A minibinder against a ChsH2 C-terminal OB-fold protein

The starting design is an 80-residue minibinder that lays two helices and the edge of a strand against its target, a ChsH2 C-terminal OB-fold domain-containing protein from Pseudomonadota. All structures here are predicted, and effects on binding are computed from them rather than measured.

Target sequence: MNTRPIAAGILTDEQPPHLIGGRDRETGRIVFPMPVGTEGEAFEPVPLARSGTIWSWTVQRFPPKSPPYAGPEPFEPYAVGYVELPGEVIVESRLTGFTFDQLDCGLPVQLTTVPFGTAADGAALHTYAFGPAA

Starting binder sequence: RRFSREVREALAYVFRKMQASQGIELPDDFDEAIREIRRLPESRRRYVEILLLNVEAGGEVEAEYEGRTVRITRDSVEVR

Predicted structure:
Amino acid sequence: MNTRPIAAGILTDEQPPHLIGGRDRETGRIVFPMPVGTEGEAFEPVPLARSGTIWSWTVQRFPPKSPPYAGPEPFEPYAVGYVELPGEVIVESRLTGFTFDQLDCGLPVQLTTVPFGTAADGAALHTYAFGPAA
Amino acid sequence: RRFSREVREALAYVFRKMQASQGIELPDDFDEAIREIRRLPESRRRYVEILLLNVEAGGEVEAEYEGRTVRITRDSVEVR
Repeated sequence: MNTRPIAAGILTDEQPPHLIGGRDRETGRIVFPMPVGTEGEAFEPVPLARSGTIWSWTVQRFPPKSPPYAGPEPFEPYAVGYVELPGEVIVESRLTGFTFDQLDCGLPVQLTTVPFGTAADGAALHTYAFGPAA
Repeated sequence: RRFSREVREALAYVFRKMQASQGIELPDDFDEAIREIRRLPESRRRYVEILLLNVEAGGEVEAEYEGRTVRITRDSVEVR
């Protein structure tokens, strides 16, 4: 089923997709997401690695103060973490496909997409996440 | 309600590591680091805000620290 990403410019169009980061043209430092507007002129967009390891994680146990949240009502806790992409950057992400007791720092994970609600026009949306490594 | 010195140091380390990977150097002091983080765009401070809310409410976070996993709660930092 084809769905629309919640934001443009986050995932490449290729299959399998990659997150789009920015490489600083002067220093080579990689950031995510790719900066936009005037700030983005200092960076070139680059596809990031699809695999990484959990560097930090927690369970979001309370409804977020700010969107986006596209989960059920009543609120269901979900895992969120920082995924270290080797030699690149640490990326904030939902962690999917694990029970909470399976999570551990250093756990191998791989980029995937998950359903993330419905747009006002009825289109199904998705966003990136990291889940079990292939 | 205040975090202990040990918890504050561990949280500040986690915040510094994330921001450093983005090219942002935070002060070592916890309160100063939080002030700097709050000046950042939402996309760069969301995880920090999630961690603070969870730990303040009695939740936990795990992170890599010097080759070990530490579990940070409101009252303690424990090596796993």

On the binder's first helix, Val14, Lys17, Met18 and Ser21 cover a hydrophobic patch formed by the target's Trp55, Tyr82 and Ile90, while Gln22 hydrogen-bonds to the target backbone. On its third helix, Tyr47 lies across target Val80, Gly81, Tyr82 and Glu92, with Leu51 and Asn54 meeting target Thr58. The binder's first strand pairs with the target backbone, Glu62 opposite target Trp57 and Glu64 opposite target Trp55.

Each variant is made from the template, meaning the best design so far, and compared with it. Residues belong to the binder unless identified as the target's.

The variant Y47L/E62F leaves predicted affinity about the same. Leu47 still rests on target Val80, Tyr82 and Glu92 but lacks the tyrosine's hydrogen bonds. Phe62 keeps the strand pairing and the packing against target Trp57, giving up a side-chain hydrogen bond while removing a negative charge near target Asp104. Gains and losses may cancel, and the starting design remains the template.

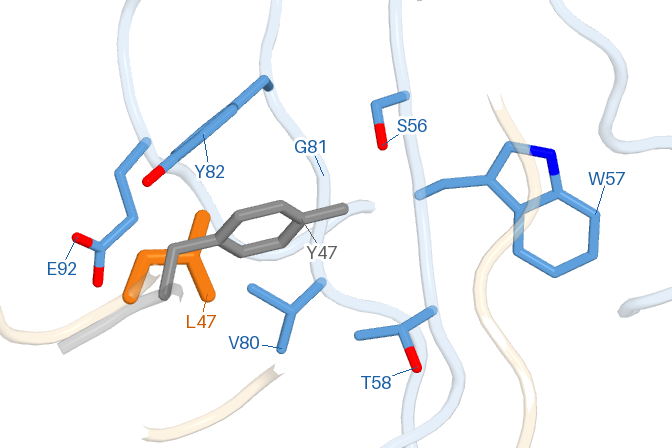
Y47L is shown with the old side chain in gray, the new one in orange, and target residues including Val80, Tyr82 and Glu92 in blue. Each close-up shows one of several predicted models, with close polar atoms joined by dashes; the discussion ignores those that don't recur across predictions.

V14W/R46K/N54L ranks far lower, and the model cannot place it reliably. Leucine cannot reproduce the hydrogen bonds from Asn54 to target Thr58 and the backbone of target Val59, and Trp14 may crowd target Trp55. Arg46 only grazes target Glu92 in the template, but no mutation can be singled out.

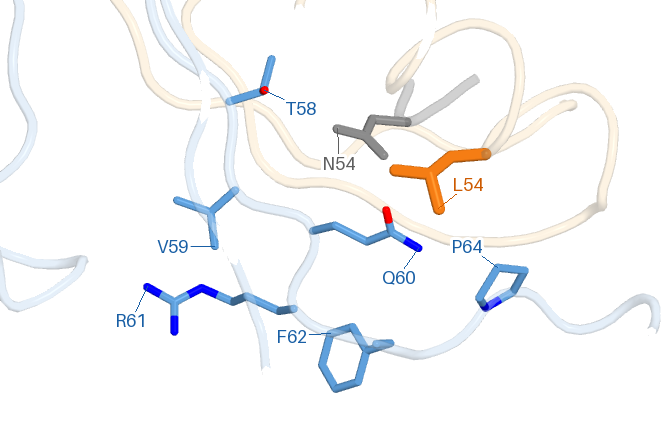
N54L is shown beside target Thr58, Val59 and Gln60.

Y47R is computed to be roughly neutral. Arginine exchanges the tyrosine's hydrogen bonds and broad packing for a salt bridge with target Glu92. Charge pairing may compensate for the missing ring, which suggests that this site accepts more than one kind of chemistry.

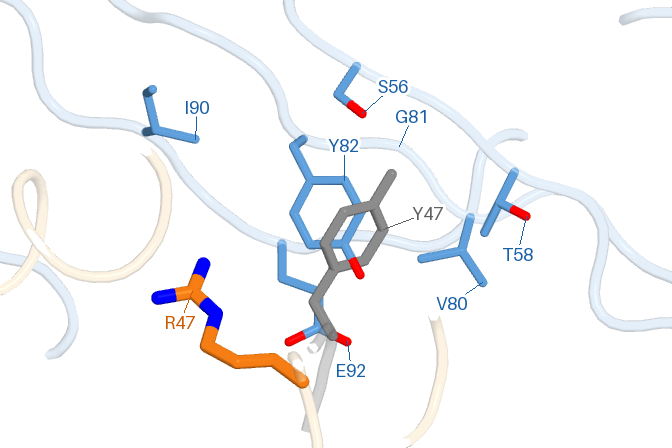
Y47R is shown with target Val80, Tyr82 and Glu92.

With R46I/Y47I, predicted affinity is lower, and no dependable bound structure emerges. Two β-branched residues now sit side by side in the third helix. They may suit it poorly, and Ile47 offers neither the tyrosine's hydroxyl nor a charge to pair with target Glu92.

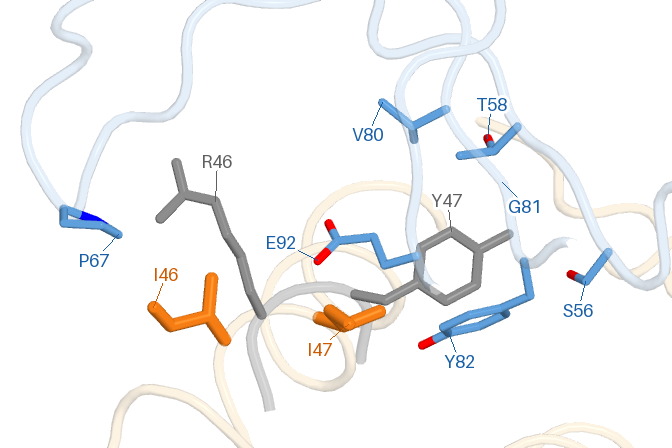
R46I and Y47I are shown near target Pro67, Tyr82 and Glu92.

S21I/N54Y is far less likely to bind, by the model, which finds no convincing placement. Both mutations enlarge small polar residues at the interface: Ser21 against target Ile90, and Asn54 against target Thr58 and Val59. Crowding and loss of the asparagine's hydrogen bonds are both plausible causes.

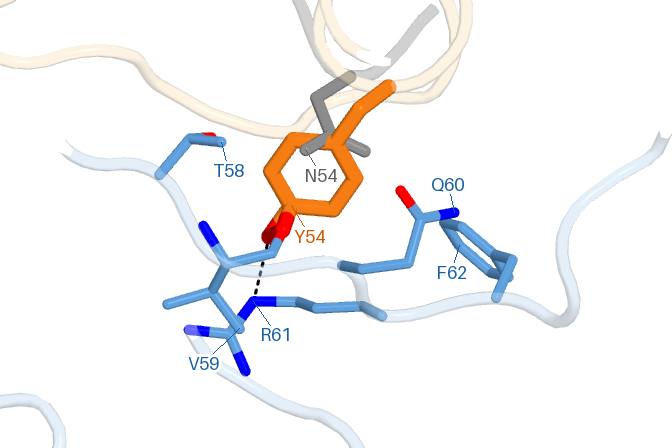
N54Y is shown with target Thr58, Val59 and Phe62.

Y47R/E62Y/E64M ranks about level with the template. Here Arg47 touches target Glu92 without a salt bridge. Tyr62 and Met64 preserve the strand pairing and remove acidic groups near target Asp104 and Glu84, although position 64 stops packing against target Trp55. Any relief of repulsion may be offset by lost packing, and the mutations are not kept.

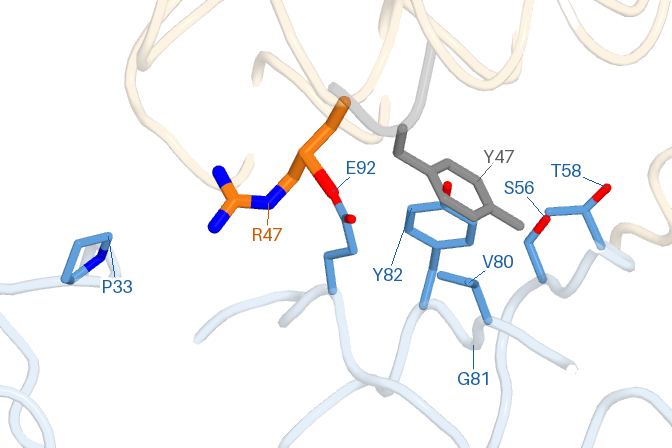
Y47R is shown among target Pro33, Ser56, Tyr82 and Glu92.

R46Y/Y47Q/A63I is computed to be strongly unfavorable. It removes the ring at position 47, adds one next door, and enlarges the alanine that sits against target Ser56. With no trustworthy structure, the contacts cannot show which change matters.

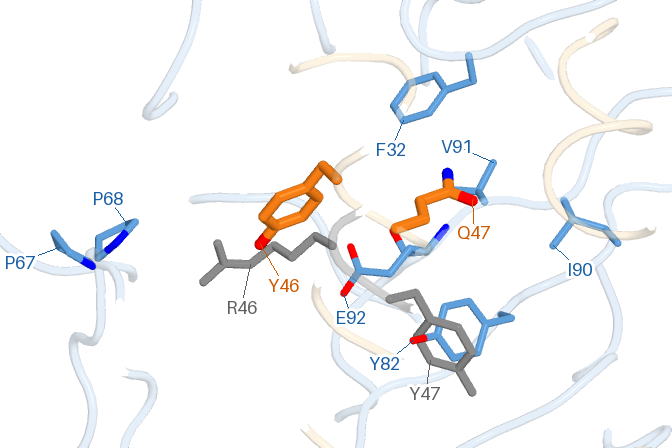
R46Y and Y47Q are shown with target Phe32, Pro67, Tyr82 and Glu92.

V14L makes little difference to predicted affinity. Leucine leans on target Trp55 just as valine does and reaches no new partner, so its extra carbon appears to add little.

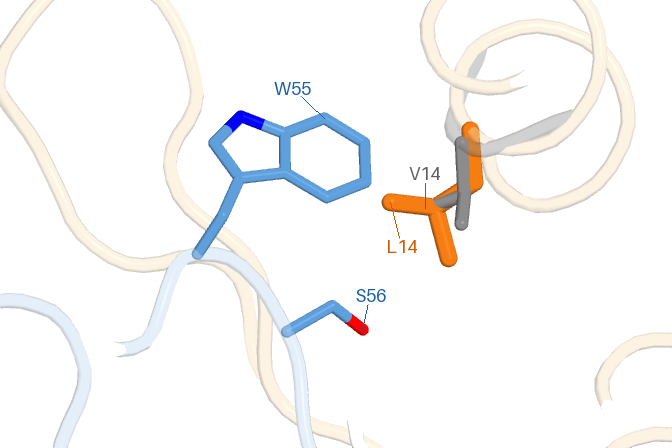
V14L is shown next to target Trp55 and Ser56.

Q22W/Y47I/V61L is predicted to destabilize the complex. Trp22 reaches target Tyr82 but loses the glutamine's contacts with target Val31 and Phe32. Ile47 retains only the packing against target Tyr82 and Glu92, and Leu61 leaves target Thr58. Coverage thins at several places, which probably outweighs the new aromatic contact.

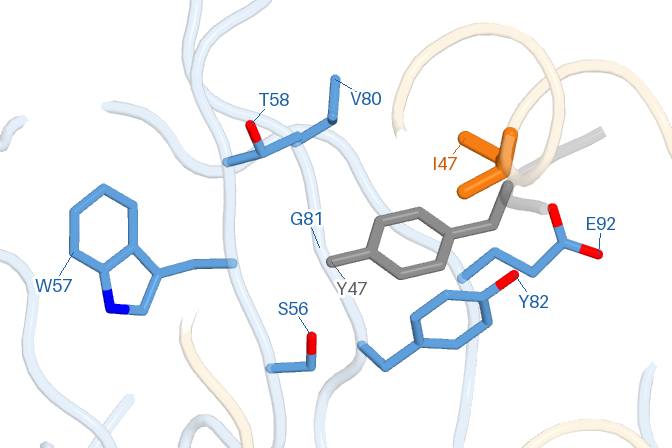
Y47I is shown with target Val80, Gly81, Tyr82 and Glu92.

For A63P, predicted affinity is far lower, and the binding mode becomes uncertain. Ala63 touches target Ser56 and lies between the residues that pair with the target strand. Proline lacks an amide hydrogen and restricts the backbone, so it probably distorts this edge of the binder's sheet.

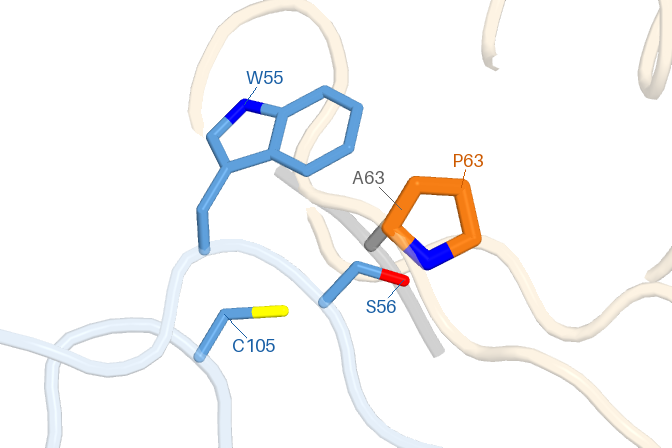
A63P is shown beside target Trp55, Ser56 and Cys105.

K17F/L51Q/V61E ranks far below the template and yields no reliable complex. Leu51 and Val61 normally pack against target Thr58, where polar replacements may be costly to bury. A rigid phenylalanine may also fit less well than flexible Lys17 against target Trp55 and Ile90.

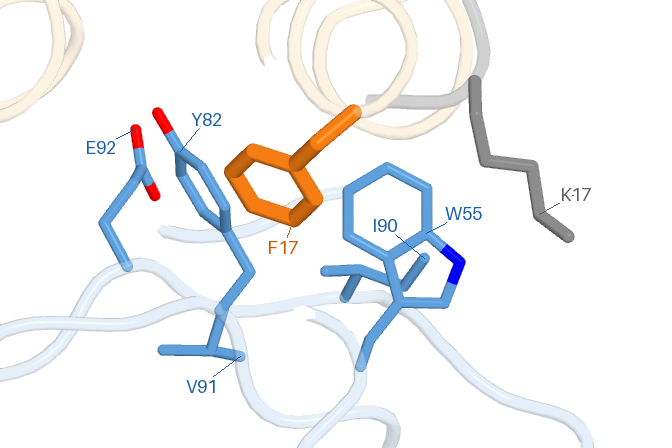
K17F is shown with target Trp55, Tyr82 and Ile90.

G23Y/N54H/A57S is predicted to destabilize the complex greatly, leaving its geometry unresolved. Histidine may not match the hydrogen-bonding geometry of Asn54. However, the variant also replaces a loop glycine near target Arg29 and puts a hydroxyl where Ala57 meets target Phe62, so the cause stays open.

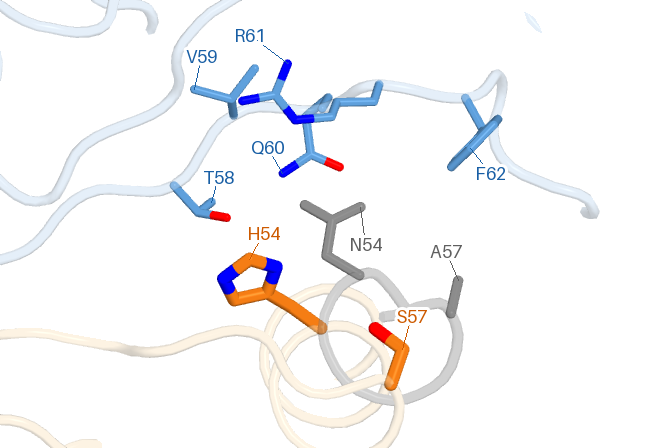
N54H and A57S are shown along target Thr58, Val59 and Phe62.

With V14I/E62Y, predicted affinity is far higher. Ile14 spans target Trp55 and Tyr82, whereas valine and leucine reach only the tryptophan. Tyr62 keeps the strand pairing, lays a ring against target Trp57 and removes the like charge near target Asp104. The wider packing and reduced repulsion seem to outweigh a lost salt bridge between Arg44 and target Glu39. Neither mutation is tested alone, and E62Y brings no net gain in its earlier combination, so the credit belongs to the pair. This variant becomes the template.

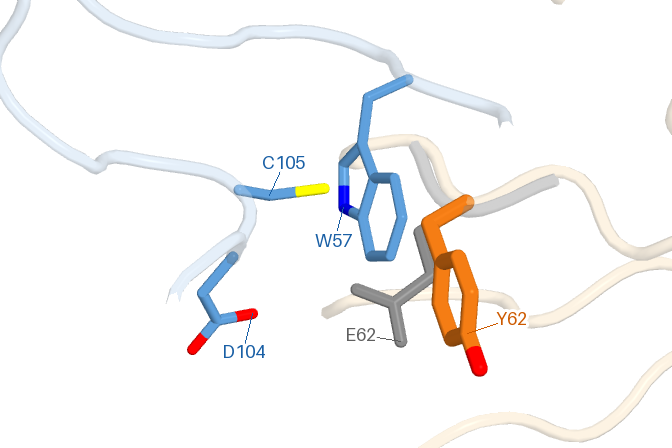
E62Y is shown with target Trp57, Asp104 and Cys105.

I14F/S21E is computed to be highly unfavorable. The binder shifts on the target, Phe14 misses target Tyr82, and Glu21 lacks the hydrogen bond that serine makes in this template to the backbone of target Ile90. Lys17 and Met18 also lose their hold on that isoleucine, suggesting that the larger side chains keep the first helix from seating closely.

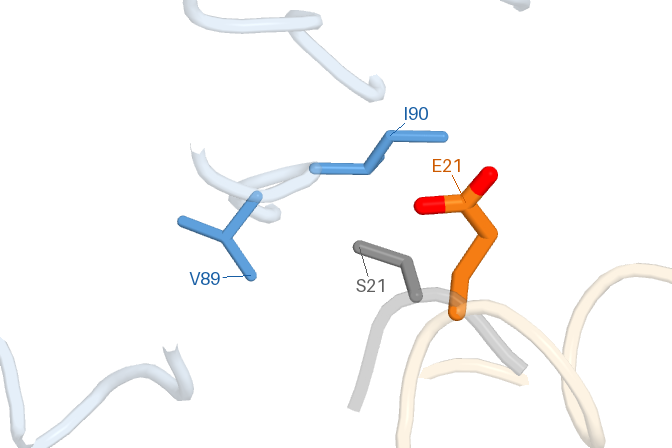
S21E is shown beside target Val89 and Ile90.

L53D is predicted to stabilize the complex. On the third helix, a leucine resting against target Phe62 gives way to an aspartate that forms a salt bridge with target Lys65. The gain belongs to this single mutation, and charge pairing with the target loop is the likely reason. Asp53 joins Ile14 and Tyr62 in the template.

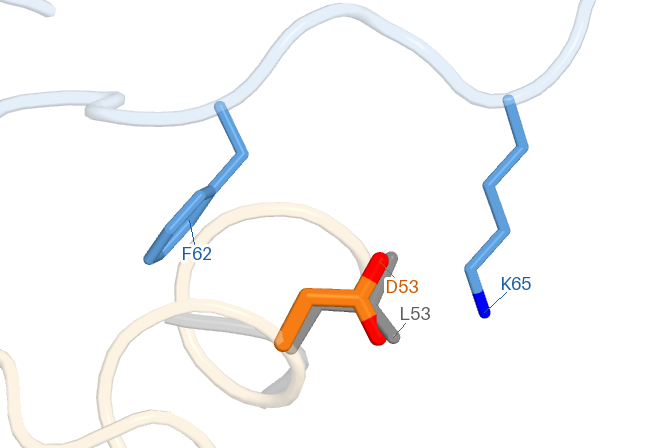
L53D is shown with target Phe62 and Lys65.

D53S/Y62R ranks lower. Ser53 gives up the salt bridge and finds no lasting partner, while Arg62 maintains both the strand pairing and the packing against target Trp57. The missing charge pair is the most visible explanation, though loss of the aromatic ring may contribute.

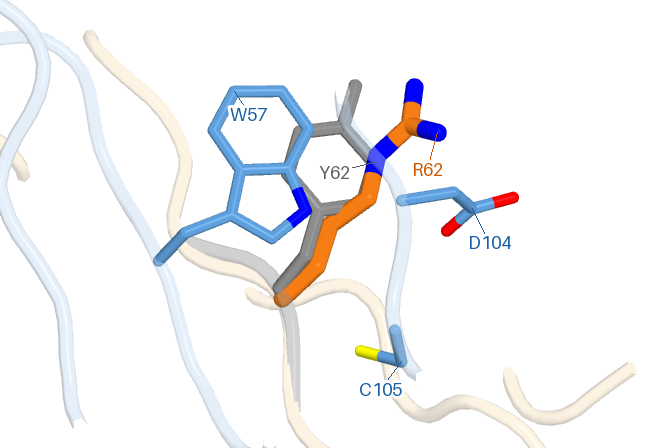
Y62R is shown near target Trp57, Asp104 and Cys105.

M18G/Y47L/A63Y is more likely to bind, by the model. Gly18 surrenders most of the methionine's contact with target Tyr82 and Ile90. Leu47 covers target Val80, Gly81, Tyr82 and Glu92 without hydrogen bonds, and Tyr63 stays against target Ser56. Ser21 gains a backbone hydrogen bond with target Phe32 and packing against target Val89, while Gln22 switches from the target backbone to target Glu92. Smaller residues at 18 and 47 may let the first helix settle differently, but the effects cannot be separated. All three mutations are kept.

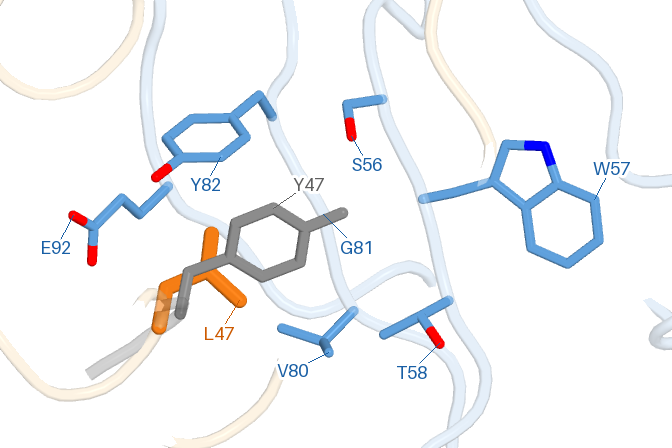
Y47L is shown against target Val80, Gly81, Tyr82 and Glu92.

The best design overall is thus V14I/M18G/Y47L/L53D/E62Y/A63Y, which ranks far higher than the start and has a confidently predicted interface.

Final binder sequence: RRFSREVREALAYIFRKGQASQGIELPDDFDEAIREIRRLPESRRRLVEILLDNVEAGGEVYYEYEGRTVRITRDSVEVR

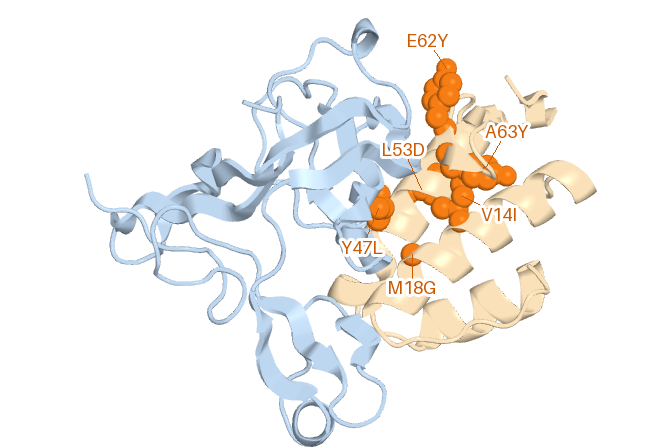
The final complex is shown with the target in pale blue, the binder in pale orange, and side chains that differ from the start as orange spheres.

Against this target, the predictions favor an undistorted binder strand at positions 62 to 64, paired with target Trp55 through Trp57, with tyrosine at 62 and room for another at 63. On the first helix, they favor isoleucine at 14 to span target Trp55 and Tyr82, Lys17 alongside it, and a small hydrogen-bonding serine at 21. Position 18 needs no large side chain when accompanied by Leu47 and Tyr63.

On the third helix, the preferred design has leucines at 47 and 51 for packing and asparagine at 54 for hydrogen bonds to target Thr58 and Val59. Position 47 also tolerates tyrosine or arginine in the starting background. Aspartate is favored at 53, near target Lys65, although that salt bridge is not among the final design's steady contacts. The predictions argue most directly against proline at 63. On the evidence of combined mutations only, they also disfavor replacing Asn54, aromatic residues at 14, larger residues at 21, isoleucine at 47, and polar groups at 51 and 61.